# Fitting a minibinder to a DUF3859 domain

The starting design is a 64-residue minibinder that the model cannot place on its target with confidence. That target is a DUF3859 domain-containing protein from Litoreibacter, possibly just one domain of it.

Target sequence: MRELLKATIIGLLSFTTAAQAQHMDSVAPDALYDSTLVSKLEYGLVCPSGNSTKMPAPGTHLGFITQRDQSQRIEHTTQIVPLSEGIGFGVDVHLPDGLELRDAEITVTHPPYPGTDVTTESWTSSLLPQASNLNFFLFEFPFEMVAGEWGIQASHDGRLVYSVSFNVVDPSRIPHLSRYCDGALMS

Starting design: MSDDRRFRVIINYPDGRREELDLSADELNRFVDEEAPTLVARGNSVYIYEIIDGELSLLSAPAR

This is the structural model for those sequences.
């Protein structure tokens, strides 16, 4: 009855070649990247600067992207973001020399916008060698101003390139950052 | 008058073809005013970088 039959063969049938697990490293809690695709990762606040114009971008949620006359960069390393209009936050990556990830998909995840079920937005961005590859979200409109957990991820050909989580909080909880981009903290 | 800033525009077409432009500030302003809207309206990806010390630096960001 119970014999006893041998699980003997089970150990030998490791034929199933699972897809090789992706190699993810971490620069901070919930700030992950594939170290074969990314040589440097920065994250935090972006203070958009310069004069801006809107260019049509029919593939985006709002139908436009912004052209500015100044370079953009990570201004302050943090995963805690004040819910302030005009503040951006994002991820900047450098790739190993000679690597290009054309038409990577950038995905932003967020709490539902008020009165909606909208929790994600995505667009295409090419990640280039010898470049600052910055992608960020900017709080421009009242409907976007939602506290809670946000995330920015990049993927390419089904592989996760990076994933960084942010905690967007009421500005009164982090007064040292609440007006970071309007220069009041520098007086 | 003298603006030594240089810019790289990368245009990716749906068929996988890629075009690169190396522009002065005046040429970039013309491109943004006269060419970029049509390119984007036709479904092409347009990325604009400034060249700083041999590195591309984001000038326009895809947002939302």

All structures and binding effects here are computed, not measured. Each trial modifies the best design so far and is compared with it. Substitutions always refer to the binder.

## The binder's strands, helix and loop

Q: I10 lies in the binder's first strand and A63 in its fifth, neither with reliable contacts. Does I10->L/A63->P make the predicted association less stable?

A: No, it becomes more stable, and both substitutions are kept. A pose emerges, with L10 against target L128 and P63 against target W123. Both are plausible hydrophobic pairings, though neither can be credited alone.

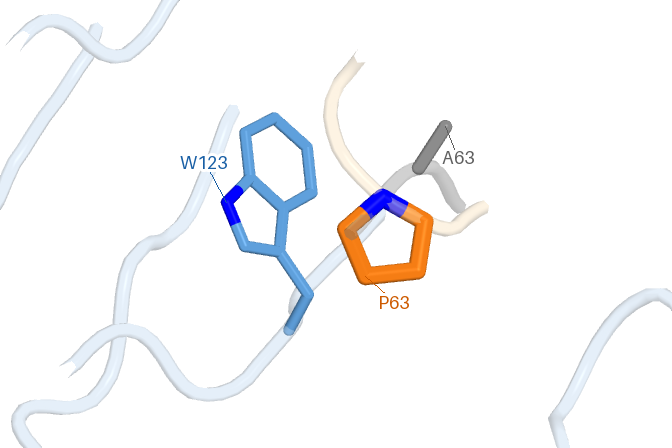
A63->P beside target W123, designs superimposed, with the old side chain gray, the new one orange and target residues blue. In every panel, a dashed line is a polar contact in that particular model; a bond that most other predictions lack is treated as absent in the text.

Q: Binder V40, in the helix, rests on target A57, and loop residue L59 on target Q70. Does V40->Y/L59->K help or hurt predicted binding?

A: It hurts badly, and the pose becomes uncertain. Tyrosine's bulk or lysine's charge could be responsible.

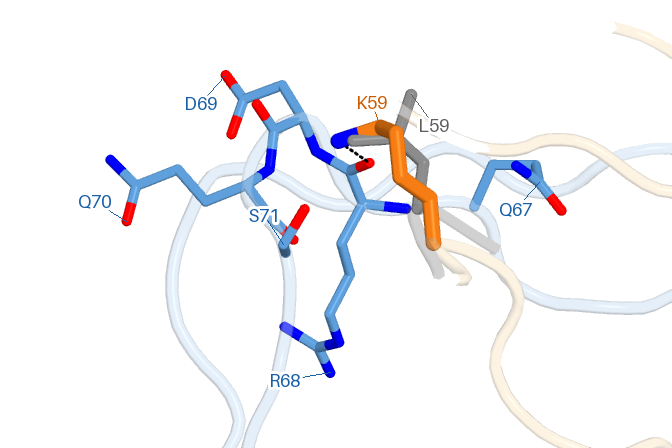
L59->K with target residues Q67 through S71.

Q: In the second strand, binder R18 forms a salt bridge with target E100 and packs against the like-charged target R102. Is predicted binding stronger or weaker with R18->M?

A: Weaker, with no dependable pose. Methionine cannot form the salt bridge, which probably matters more than any repulsion it relieves.

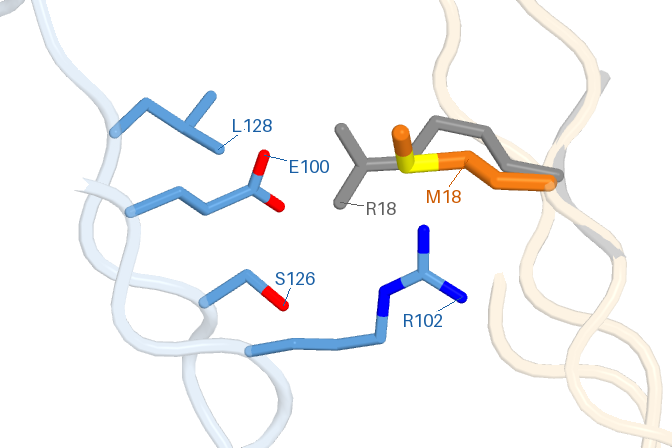
R18->M, overlaid on the earlier pose, with target E100 and R102.

Q: Binder E20, on that strand, has no steady contact, while loop residue S60 only grazes target I65, T66 and Q67. Is E20->D/S60->P tolerated without loss of predicted affinity?

A: Yes, it even improves greatly, and both are carried forward. D20 still has no steady partner, but P60 forms a backbone hydrogen bond with target R68 and packs against target R68, Q72, L134 and F136. A better-seated loop is the likely explanation, although the pair is not tested separately.

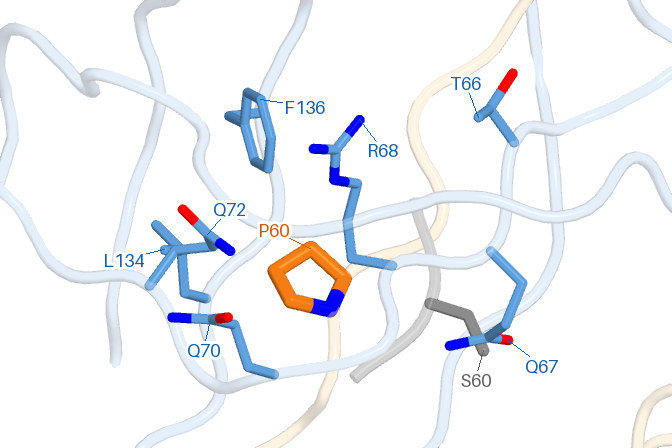
S60->P with target R68, Q72, L134 and F136.

## Around the fourth strand

Q: Binder E55, in the fourth strand, hydrogen-bonds to target H94. Binder L59 now lies along target R68 to S71 and has a backbone-mediated hydrogen bond to target Q67. Is E55->Y/L59->M neutral for predicted binding?

A: No, it is very detrimental, leaving no reliable pose. Losing the acidic group or leucine's branched shape could explain it.

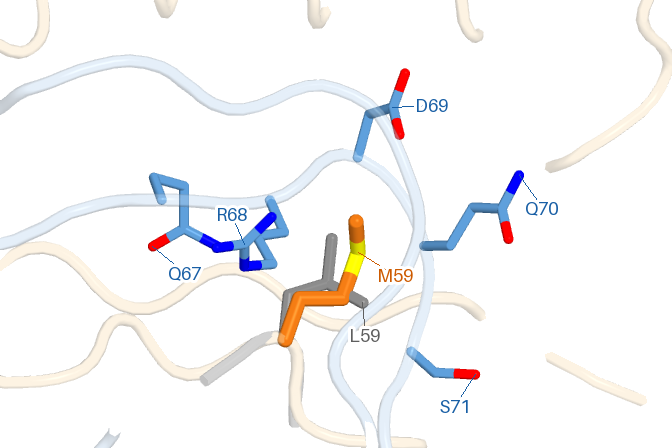
L59->M with target residues Q67 through S71.

Q: Binder L56 pairs its backbone with target Q130 and S132 and touches target A131. In the fifth strand, binder A61 meets target I65 and Q67. Does L56->F/A61->V destabilize the modelled complex?

A: Yes, severely, and the binder no longer docks convincingly. An aromatic ring or valine's branching close to the backbone may disturb how these strands sit.

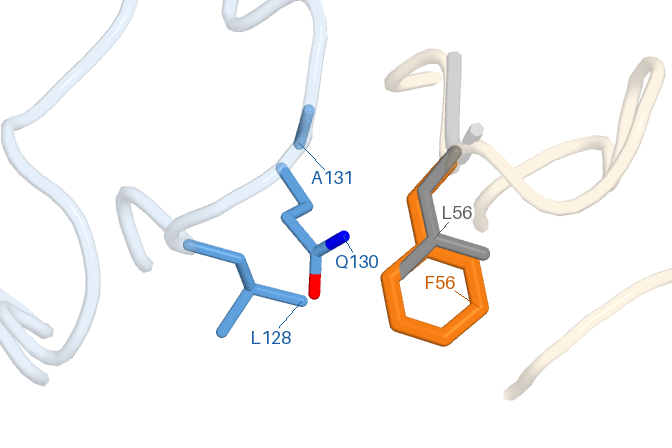
L56->F with target L128, Q130 and A131.

Q: Binder L58 pairs its backbone with target S132 and packs on target N133, while L59 follows target R68 to S71. Does L58->V/L59->F help or hurt predicted binding?

A: It hurts greatly, again without a trustworthy pose. Lysine, methionine and phenylalanine at 59 have all accompanied large losses. That suggests leucine fits best, but each came with another substitution.

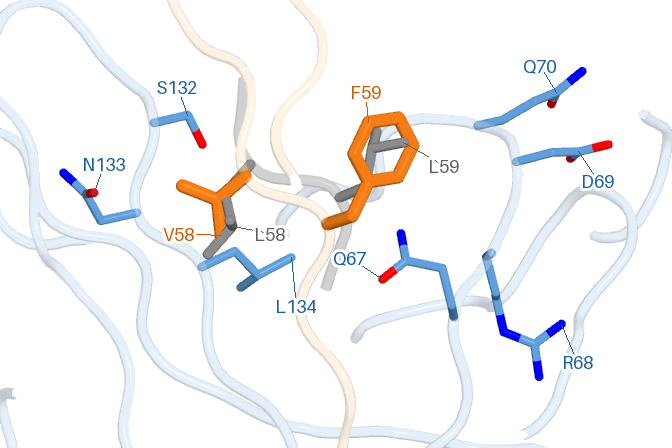
L58->V/L59->F with target Q67 through Q70, S132 and N133.

## The helix and its neighboring strands

Q: Binder I48, in the third strand, packs against target Q67. Is predicted binding stronger or weaker with I48->K?

A: Much weaker. Lysine hardly reaches Q67, and binder helix residues V32, A36 and V40 lose target T53, M55 and P56. Isoleucine may provide hydrophobic support that holds the helix in position.

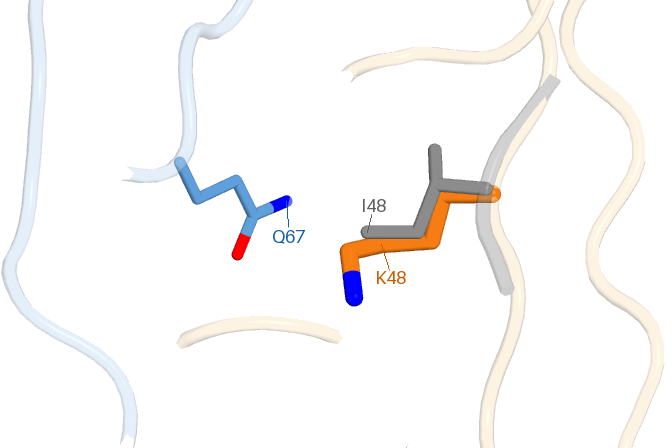
I48->K beside target Q67.

Q: Binder V40 currently rests on target P56. Is V40->F tolerated without loss of predicted affinity?

A: No, much is lost. The ring reaches target M55, A57 and I65, but hydrogen bonds from binder Y49 to target S126 and binder R64 to target T60 disappear. A large aromatic probably shifts the binder, which would also fit the earlier tyrosine result.

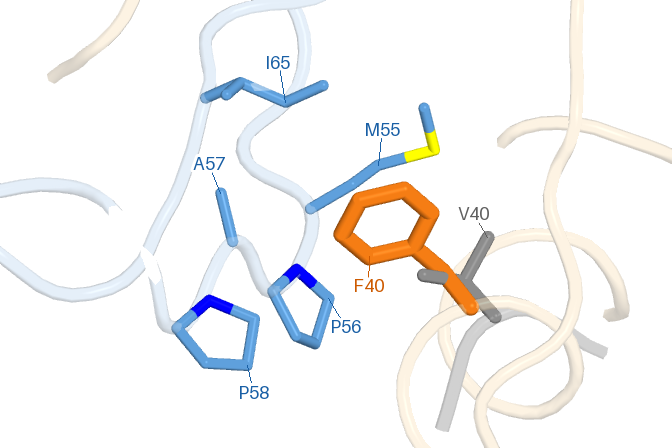
V40->F with target M55, P56, A57 and I65.

Q: In the fifth strand, binder P62 pairs its backbone with target T66 and packs on target R68 and F136. Is P62->Q neutral for predicted binding?

A: No, it is beneficial and is kept. Q62 retains the T66 pairing, packs on target F137 and hydrogen-bonds to the backbone of target L138. Glutamine's reach and polar tip seem to suit this site, and it fits strand geometry more readily than proline.

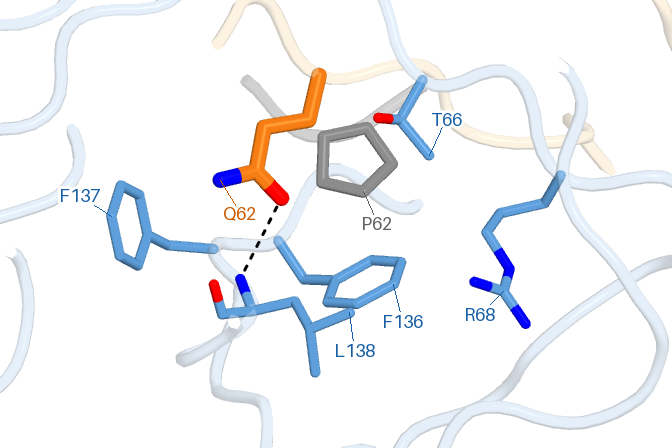
P62->Q with target T66, R68, F136, F137 and L138.

Q: Binder S45, in the third strand, hydrogen-bonds to target D103. Does S45->I make the predicted association less stable?

A: Yes, far less. Isoleucine packs on target T124 but cannot replace the hydroxyl, and binder N12 loses its hydrogen bond to target R102. This charged patch appears to need a polar partner.

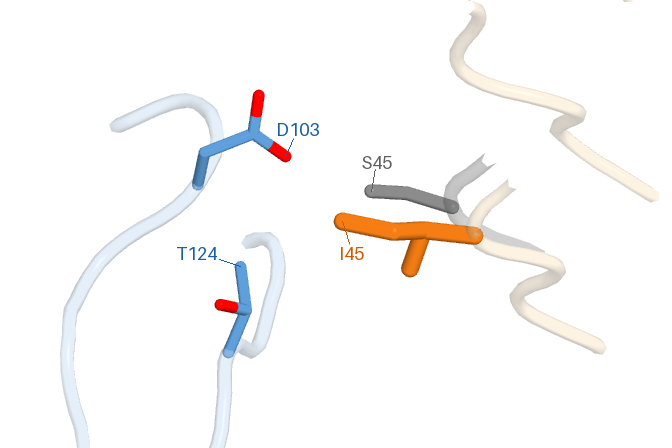
S45->I with target D103 and T124.

Q: Binder A61 touches target Q67 and has a backbone-mediated hydrogen bond to target W123. Does A61->L help or hurt predicted binding?

A: Neither, so alanine stays. Leucine packs against target I65, Q67 and W123, but the hydrogen bond goes, perhaps offsetting the gain. Size alone at 61 therefore seems unlikely to explain the L56->F/A61->V result.

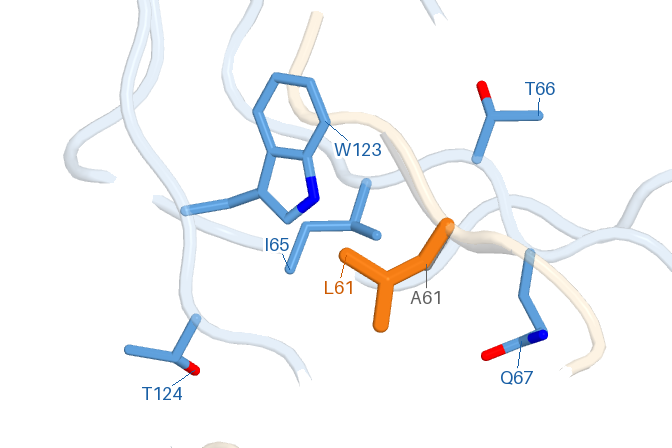
A61->L with target I65, Q67 and W123.

## Around target S126 and L128

Q: Binder loop residue R5 brushes target D69 and Q70, and binder L10 packs on target L128. Is predicted binding stronger or weaker with R5->Y/L10->Y?

A: Neither; it is about equal, and the pair is not kept. Y5 finds no steady partner, while Y10 still meets L128, suggesting that either side chain at 10 can cover that leucine.

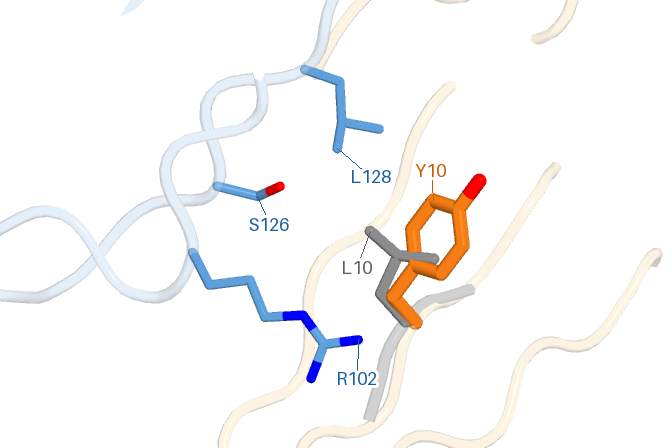
L10->Y with target R102, S126 and L128.

Q: In the third strand, binder Y49 hydrogen-bonds to target S126 and N133 and packs on target S126, L128 and A131. Binder Q62 engages target T66, F137 and L138. Is Y49->Q/Q62->M tolerated without loss of predicted affinity?

A: No, it falls sharply. Q49 keeps only L128, and M62 retains its backbone pairing and packing but loses the hydrogen bond to L138. Binder N12 and S45 also lose their bonds to target D103. The loss of polar contacts is a plausible cause, with either substitution potentially responsible.

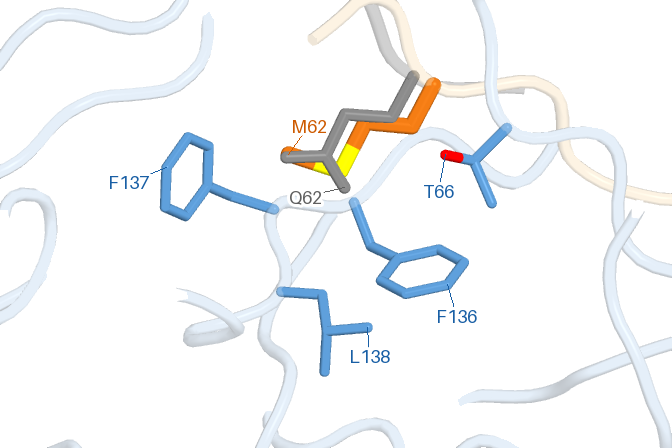
Q62->M with target T66, F137 and L138.

Q: On the same strand as Y49, binder Y47 hydrogen-bonds to target D103 and T124 and lies across target D103 and T124 to S126. Is Y47->T neutral for predicted binding?

A: No, it is beneficial and is carried forward. T47 packs on target S126 and hydrogen-bonds to its backbone, while binder N12 gains a bond to S126 and packing on target R102. The smaller, strand-friendly threonine may let its neighbors settle closer.

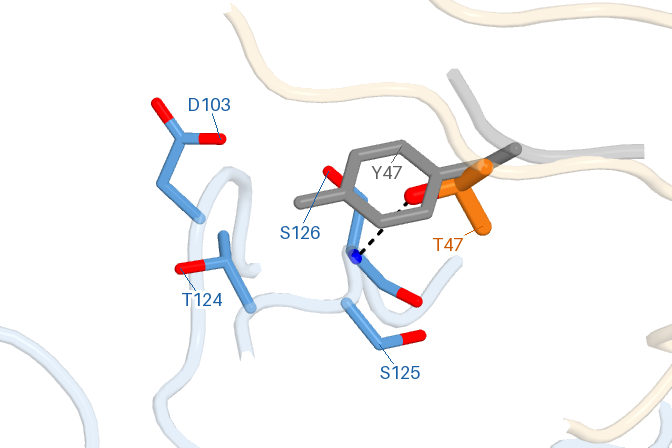
Y47->T with target D103, T124, S125 and S126.

## The binder's C-terminal stretch

Q: Binder P60 makes backbone hydrogen bonds at target Q67 and R68 and packs on target R68, Q72, L134 and F136. Binder P63 sits among target T60, V108, E121, W123 and F137. Does P60->R/P63->K destabilize the modelled complex?

A: Yes, greatly. K63 gains a salt bridge with target E144 and backbone pairing with target F136, but R60 merely packs on target I65 and Q67. Losing the backbone bonds at 60 may outweigh those gains, though neither substitution is isolated.

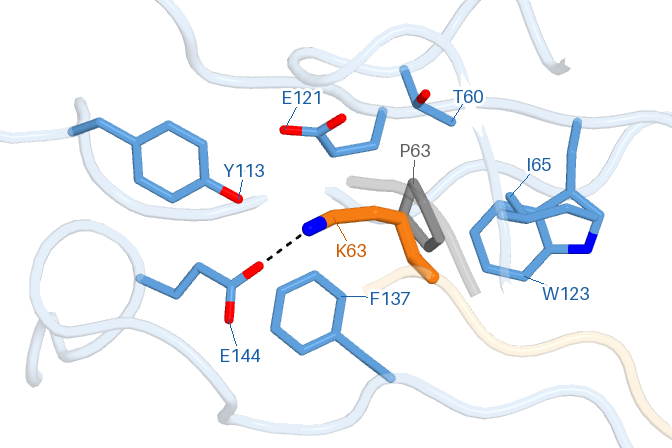
P63->K with target T60, E121, W123, F137 and E144.

Q: Binder P63 touches target T60, V108, E121, W123 and F137. Does P63->A help or hurt predicted binding?

A: Neither, and proline stays. Alanine retains target T60 and W123, which apparently suffices. Proline looks dispensable in this design, whatever it contributed in the first trial.

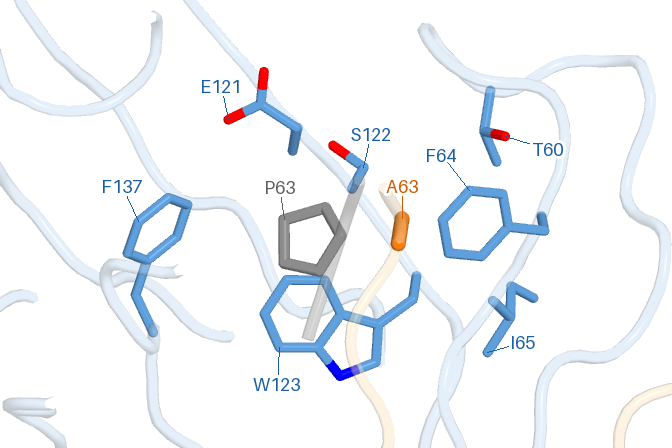
P63->A with target T60, E121, W123 and F137.

Q: Binder P60 holds target Q67 and R68 and packs on target Q72, L134 and F136. The terminal R64 pairs its backbone with target L62 and F64 and forms salt bridges with target E140 and E144. Is predicted binding stronger or weaker with P60->G/R64->D?

A: Neither; it is about the same, and the pair is not kept. G60 loses the packing but preserves the backbone bonds and adds one with target Q70. D64 sits near the like-charged target E140 but finds a salt bridge with target K54. Backbone contact may matter more than the ring at 60, although the substitutions could offset each other.

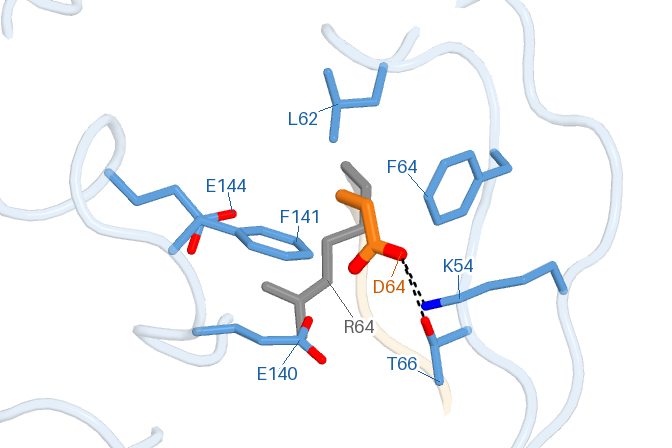
R64->D with target K54, F64, T66, E140 and E144.

## What this target wants

The best design overall carries I10->L/E20->D/Y47->T/S60->P/P62->Q/A63->P. It has a confident modelled interface and far better predicted binding than the start.

Final design: MSDDRRFRVLINYPDGRREDLDLSADELNRFVDEEAPTLVARGNSVTIYEIIDGELSLLPAQPR

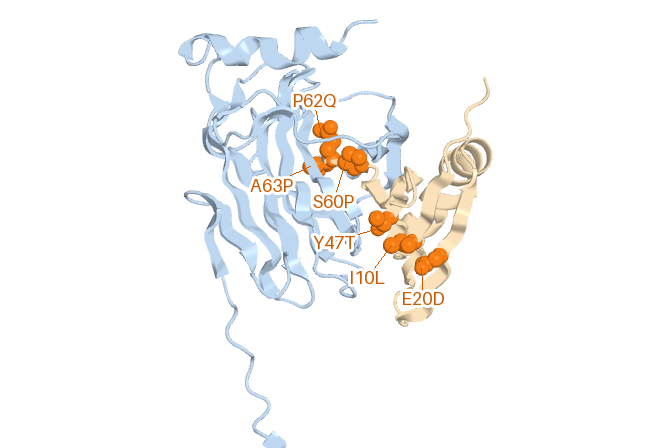
The whole final complex, with the target pale blue, the binder pale orange and side chains that differ from the start as orange spheres.

The predictions favor backbone pairing on both sides of the binder's loop: positions 56 and 58 with target S132, and 60, 62 and 64 with target R68, T66 and F64. Position 60 works with proline and apparently glycine, while 62 benefits from glutamine reaching the backbone of target L138. Leucines at 56, 58 and 59 and tyrosine at 49 are worth retaining, though that evidence comes from paired substitutions.

Toward target E100, D103 and S126, the model prefers polar partners: arginine at binder position 18, and small hydroxyl-bearing residues at 45 and 47. Compact valine at 40 and hydrophobic isoleucine at 48 appear to seat the helix. Positions 5, 10, 61, 63 and 64 allow some variation.

The predictions argue against aromatic bulk at 40, lysine at 48, and replacing the polar groups at 18 or 45 with hydrophobic ones. Long, positively charged residues at 60 and 63 together also fare poorly, even with a new salt bridge.